# A nanobody against a YdhG-like protein

The target was a YdhG-like domain-containing protein from Micrococcales. All structures and binding effects described here were computed, and none was measured.

Target: MVEAKTKPSDVSPDLLIDQAEPSGRREDARVLKEIMDRVTGEEAVVWGPTMIGYGSYRYTYESGHSGEAMILGFAPRKASMSIYGLQTWAPEELLEQLGKTKLGRDCIWVGRFSSLNLEVLEELVRLAWSRRKELQAMFPGDA

Starting nanobody: QVQLQESGGGLVQAGGSLRLSCAASGNTRYINFMGWYRQAPGKEREFVAAILRSGIKGYADSVKGRFTISRDNAKNTVYLQMNSLKPEDTAVYYCASRLESYWGQGTQVTVSS

A model of the two together, with the target as the first chain:
Amino acid sequence: MVEAKTKPSDVSPDLLIDQAEPSGRREDARVLKEIMDRVTGEEAVVWGPTMIGYGSYRYTYESGHSGEAMILGFAPRKASMSIYGLQTWAPEELLEQLGKTKLGRDCIWVGRFSSLNLEVLEELVRLAWSRRKELQAMFPGDA
Amino acid sequence: QVQLQESGGGLVQAGGSLRLSCAASGNTRYINFMGWYRQAPGKEREFVAAILRSGIKGYADSVKGRFTISRDNAKNTVYLQMNSLKPEDTAVYYCASRLESYWGQGTQVTVSS
């Protein structure tokens, strides 16, 4: 469950990426950060210990836990890249065209970016960002 | 490529309850967002509630505290439990998915005073 521990912090996103392993993950993380920086026009912020995110919205789970989550983001992991925020609005056709993915509850897991269609990845990022106000209105959290 | 089918509508007295279901079929692998919308005669379609695969939920202000959305990811089915129904809740209720690109045919809910 994503909860209060996934908060924005002052840690440098670039430092977090520089520490990612293996080197292919670092390389792909830099590509993804460039895409998200350009699409959003915002500064990346580190969330929790390992996530790099853009924008925010409030949420409430069925358990009653609530908090704040990033609208878009990613976490470079040893086994895969975790990408957050794409699934909410993504057309099935674009997700099929992206490349090999595994769909998780909260994210998409992808391998190396050489196996992905980066133009599709960028379009998915644009779609998610363009719908951020609708997301915020639909999921304002509990009062 | 995705088909959505609503069920569970009907006639109910004010203060009563109904439970709507929306079953998704076809190529459902990529469905994350599922939502409920409603349209009363002469009015625009309005958002009611939505749920993500993660379990994150959202509600329109007019239904908070009275309606509960839930989902069964294994069955690709979303539910809307509607309690404390009011005549103002009378509408055709539609299930929708992804950028509102897929819609069901709707189920009528009528709340008598």
């Amino acid at each position: 469950m994503v909860e209060a521990k996934t908060k924005p912090s002052d840690v440098s996103p670039d430092l977090l990426i520089d520490q990612a392993e293996p080197s292919g993950r670092r390389e792909d993380a830099r590509v993804l950060k460039e895409i998200m920086d350009r699409v959003t026009g915002e500064e990346a912020v580190v969330w929790g210990p390992t996530m790099i995110g853009y924008g925010s919205y409030r949420y409430t789970y069925e358990s009653g836990h609530s908090g704040e989550a990033m609208i878009l983001g990613f976490a470079p992991r040893k086994a895969s890249m975790s990408i957050y925020g794409l699934q909410t609005w993504a057309p099935e056709e674009l997700l099929e065209q992206l490349g090999k993915t595994k769909l998780g509850r909260d994210c998409i897991w992808v391998g190396r970016f050489s196996s992905l269609n980066l133009e599709v990845l960028e379009e998915l990022v644009r779609l998610a960002w363009s719908r951020r106000k609708e997301l915020q209105a639909m999921f304002p959290g509990d009062a | 490529q995705v088909q959505l089918q609503e069920s569970g509508g009907g006639l109910v007295q004010a203060g009563g309850s109904l439970r709507l279901s929306c079953a998704a079929s076809g190529n459902t692998r990529y469905i994350n967002f599922m939502g409920w919308y409603r349209q009363a005669p002469g009015k625009e379609r309005e958002f009611v509630a939505a749920i993500l695969r993660s379990g994150i939920k959202g509600y329109a202000d007019s239904v908070k505290g009275r309606f509960t959305i839930s989902r069964d990811n294994a069955k690709n089915t979303v539910y809307l439990q509607m309690n404390s129904l009011k005549p103002e809740d009378t509408a055709v209720y539609y299930c929708a998915s992804r950028l509102e690109s897929y819609w069901g045919q709707g189920t009528q809910v009528t709340v008598s005073s």

Numbering runs sequentially along each chain, without an antibody scheme. The binder's CDR1 laid Y30 against target E92, L95, E96 and L103, and F33 against T88, W89 and M138. CDR2 met target Y59, Y61, E62, R105 and F139, while CDR3 reached W89, P91, E92 and R131. Each candidate made two swaps in the incumbent, the best binder so far.

## 1. G55L and I56V

With G55L and I56V in CDR2, predicted binding stayed about level. Leucine found no steady partner. The shorter valine kept target Y59 and F139 but lost Y61, and binder N27 let go of target E92. These losses seemed tolerable, and the starting design stayed.

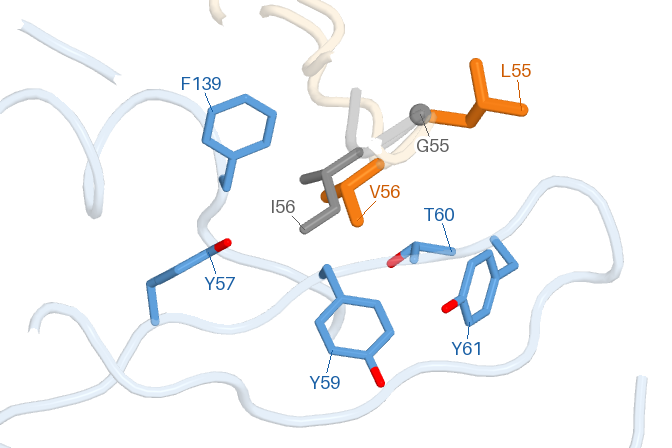
I56V and G55L near target Y59, Y61 and F139, with old side chains gray, new ones orange and target residues blue. These views use one predicted model apiece and draw its polar contacts as dashes; some don't hold up in repeat predictions, and the text doesn't count them.

## 2. A50Y and S54D

The A50Y/S54D variant was expected to bind less tightly than the incumbent. No reliable pose emerged. In CDR2, tyrosine may have crowded target F139, which alanine had only grazed, or aspartate may have been repelled by target D106.

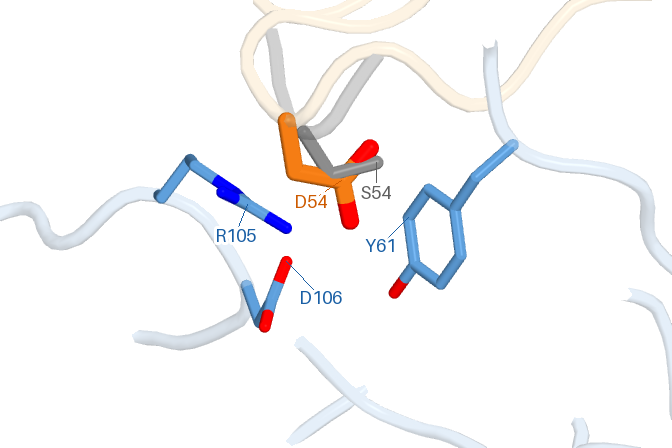
S54D, laid onto the earlier design's pose, near target R105 and D106.

## 3. N32P and I56W

Modelled affinity for N32P/I56W sank below the incumbent's, and its placement was uncertain. Proline might have distorted CDR1 beside target Q87, or tryptophan overfilled isoleucine's seat among target Y59, Y61 and F139.

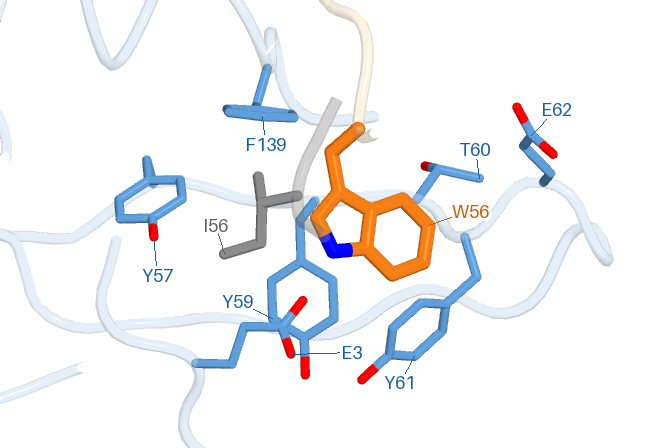
I56W near target Y59, Y61 and F139.

## 4. S54A and Y102W

S54A with Y102W had no clear predicted effect. Alanine kept serine's packing and backbone hydrogen bond with target R105, suggesting that the hydroxyl was dispensable. In CDR3, tryptophan traded a glancing contact with target E92 for nothing lasting. The incumbent stood.

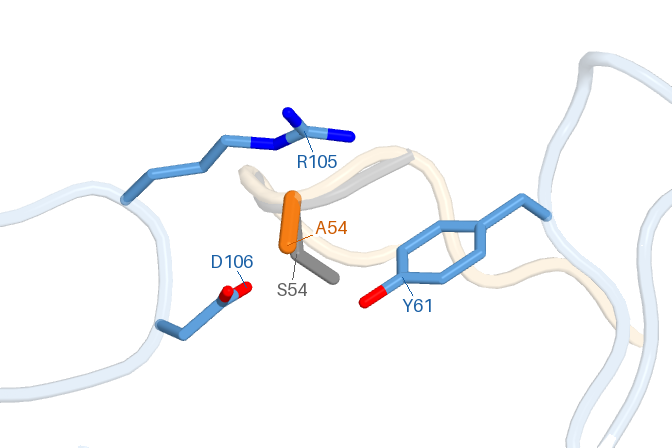
S54A near target R105 and D106.

## 5. F33M and G58R

When F33M and G58R were made, computed binding went down, leaving no trustworthy pose. Methionine replaced a ring resting on target T88, W89 and M138. Arginine added bulk and charge to CDR2 beside the nonpolar target M138 and F139, plausibly a poor match.

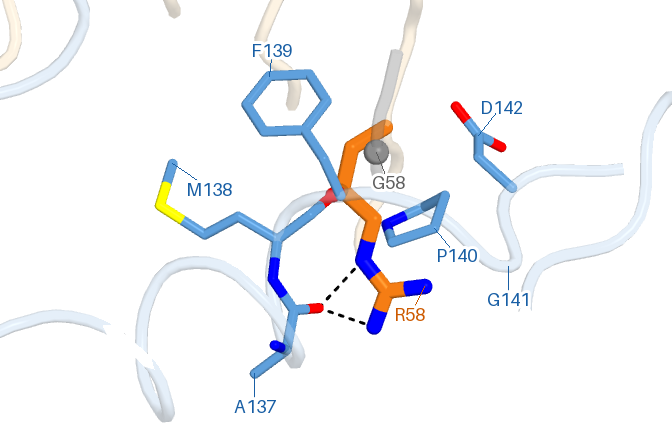
G58R near target M138 and F139.

## 6. Y30R and N32Q

The Y30R/N32Q variant was predicted to hold the target less tightly and could not be placed reliably. Both swaps altered CDR1 contacts: glutamine lengthened the side chain facing target Q87, and arginine removed a ring that probably suited target L95 and L103.

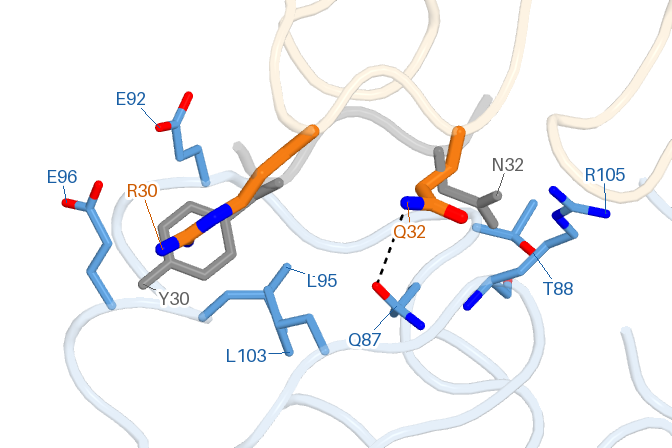
Y30R and N32Q near target Q87, E92, L95, E96 and L103.

## 7. K57I and R98N

Predicted affinity for K57I/R98N rose above the incumbent's. Position 57 gave up its salt bridge to target E62, but isoleucine packed along T60, Y61 and E62 and made a backbone-to-backbone hydrogen bond with T60. Its branched side chain favors extended backbones, which may have helped. In CDR3, asparagine exchanged arginine's packing on target P91 and E92 for a hydrogen bond to the A90 backbone. Both swaps were carried forward.

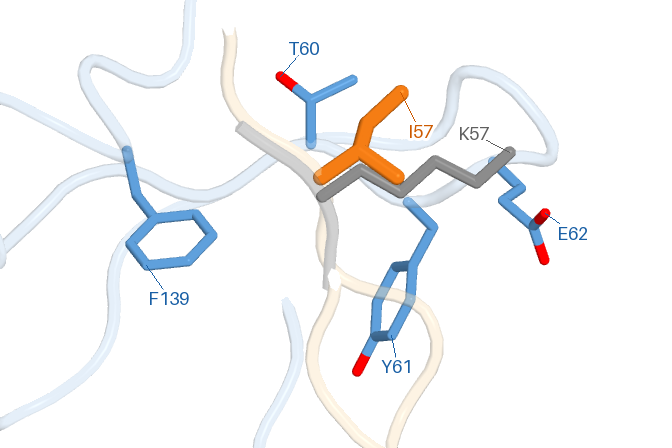
K57I near target T60, Y61 and E62.

## 8. Y30R and Y59F

Y30R with binder Y59F was unfavorable in the model. Arginine formed a salt bridge with target E92 but abandoned L95, E96 and L103. In CDR2, F59 gained a backbone hydrogen bond with target M138, while binder N98 lost its bond to A90. The new bonds apparently failed to repay the losses.

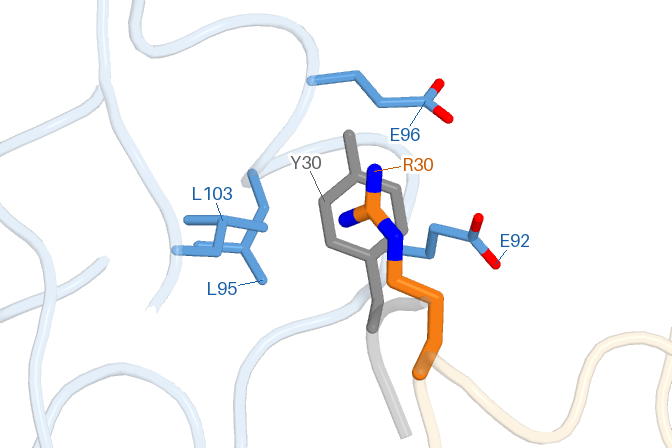
Y30R near target E92, L95, E96 and L103.

## 9. N32Y and F33A

With N32Y and F33A, predicted binding went up sharply. Tyrosine covered target T88 as well as Q87, while alanine surrendered packing on W89, M138 and F139. CDR3 gained contacts: L99 with target T88, E100 with W89, and S101 with the W89 backbone through a hydrogen bond. Removing one ring may have let that loop settle closer, though the swaps' contributions could not be separated. This candidate became the incumbent.

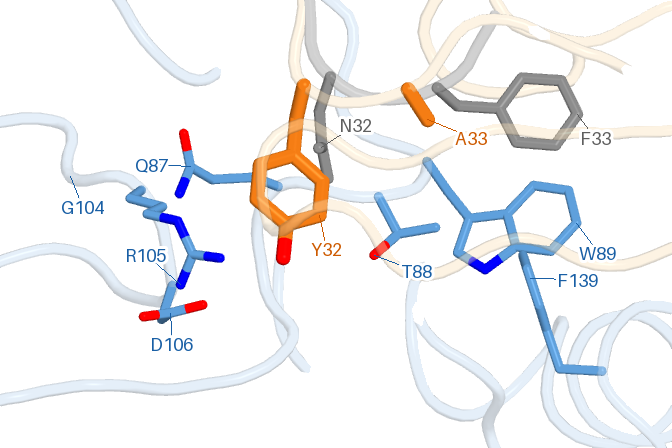
N32Y and F33A near target Q87, T88, W89 and F139.

## 10. I51F and L99Y

The I51F/L99Y variant was expected to bind far less tightly, and no dependable pose was found. Binder I51 had lain against target E62, and L99 against T88 and W89. Either ring may have been too large for its site.

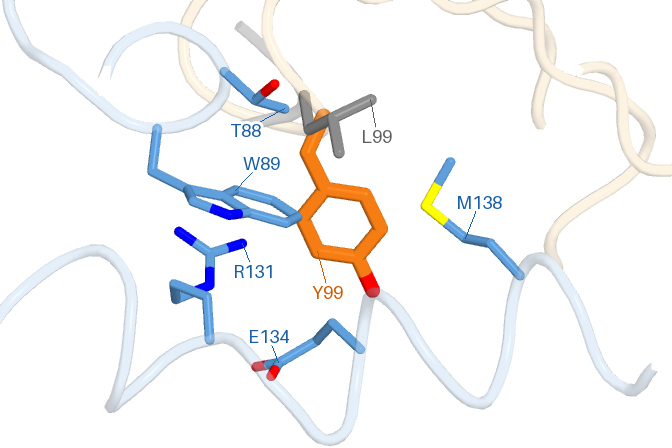
L99Y near target T88 and W89.

## 11. Y32D and I57L

Computed affinity for Y32D/I57L fell far below the incumbent's. Aspartate still touched target Q87 and hydrogen-bonded to T88, but offered less surface. Leucine kept the backbone bond with target T60 yet lost Y61. Binder R71's salt bridge to target E62 and Y102's hydrogen bonds to E92 and E93 also vanished, suggesting widespread loosening.

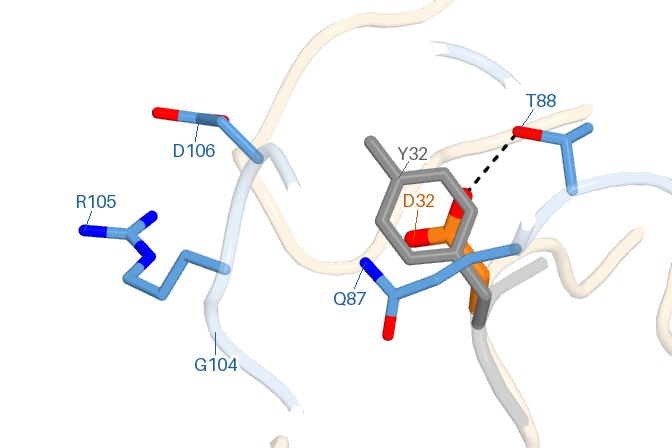
Y32D near target Q87 and T88.

## 12. N27S and S54N

N27S with S54N was predicted to be favorable. In CDR1, serine kept a hydrogen bond to target E92 but dropped the one to E96. Asparagine retained the backbone bond to target R105, packed against R105 and D106, and hydrogen-bonded to D106. A neutral amide can donate to that carboxylate, a plausible source of the gain. Both swaps entered the incumbent.

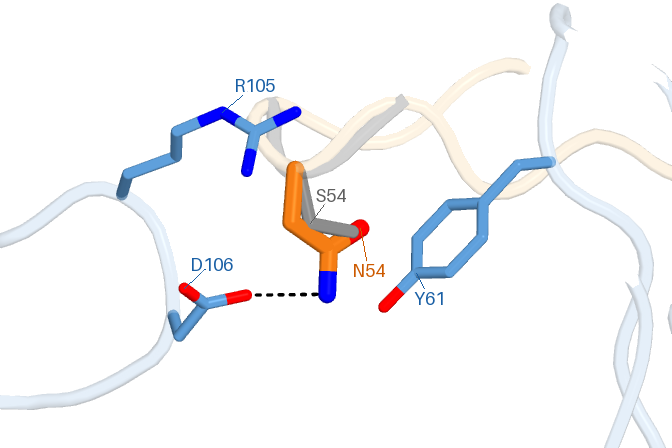
S54N near target R105 and D106.

## 13. Y32T and I56L

When Y32T and I56L were introduced, modelled binding dropped steeply. Threonine hydrogen-bonded to the target Q87 backbone but no longer covered T88, while leucine kept isoleucine's aromatic partners. Binder R53, I57 and N98 lost contacts with target Q87, Y61 and W89 respectively, and binder E100 neared the like-charged target E134. The missing ring may have unsettled the interface.

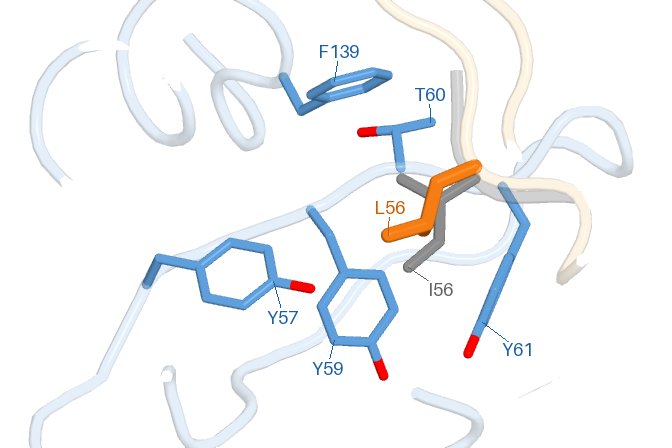
I56L near target Y59, Y61 and F139.

## 14. Y30R and G55L

The Y30R/G55L variant was predicted to bind much less tightly. Arginine kept tyrosine's partners and added salt bridges to target E92 and E96, and leucine preserved glycine's backbone bond to E62, so local contacts did not explain the drop. Elsewhere, binder Y32 gained a hydrogen bond to the target R105 backbone, but N54 lost its bond to R105 and R71 its salt bridge to E62.

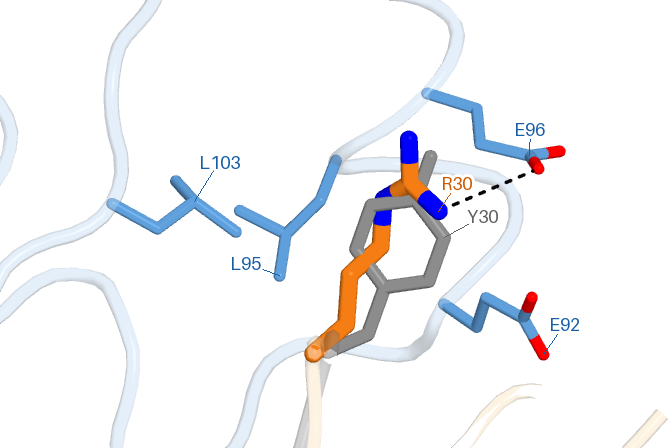
Y30R near target E92, L95, E96 and L103.

## 15. Y30Q and N54E

Predicted affinity for Y30Q/N54E sank far below the incumbent's, with no credible pose. Glutamine removed the ring from target L95 and L103, and glutamate put negative charge beside target D106. Either could have been responsible.

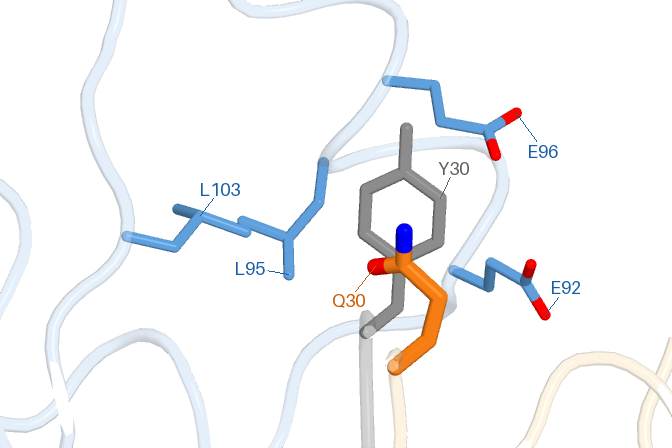
Y30Q near target E92, L95, E96 and L103.

## The best design

Candidate 12 was best overall, carrying N27S, N32Y, F33A, S54N, K57I and R98N. It had a confidently modelled interface and was predicted to bind far better than the start.

Final nanobody: QVQLQESGGGLVQAGGSLRLSCAASGSTRYIYAMGWYRQAPGKEREFVAAILRNGIIGYADSVKGRFTISRDNAKNTVYLQMNSLKPEDTAVYYCASNLESYWGQGTQVTVSS

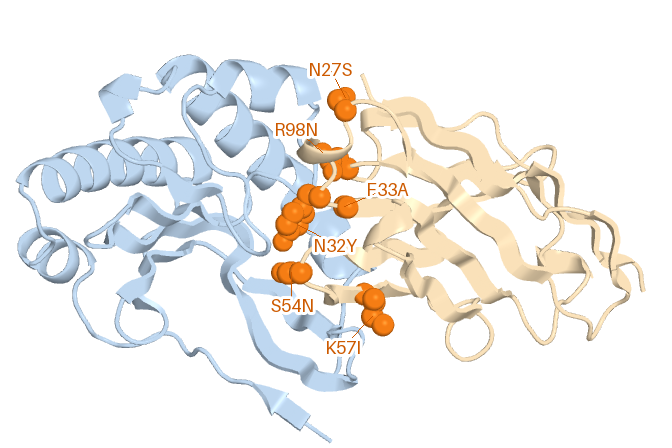
The whole final complex, with the target pale blue, the binder pale orange and side chains that differ from the start as orange spheres.

## What the target wants

The predictions favored tyrosine at binder position 30, over target E92, L95, E96 and L103, and at 32, over Q87 and T88, with small alanine at 33. In CDR2 they favored a neutral amide at 54 for target D106, a compact branched side chain at 56 against Y59 and F139, and isoleucine at 57 along T60 to E62. In CDR3, asparagine at 98 and leucine at 99 fitted around target T88 to A90. Serine at 27 and arginine at 71 supplied polar links to target E92 and E62.

The predictions disfavored candidates that replaced either tyrosine, even when salt bridges or hydrogen bonds appeared, as well as those with an acid at 54 or added bulk at 50, 51, 56, 58 or 99. Because swaps came in pairs, these preferences remain inferences, best supported where they recurred, at 30, 32 and 54.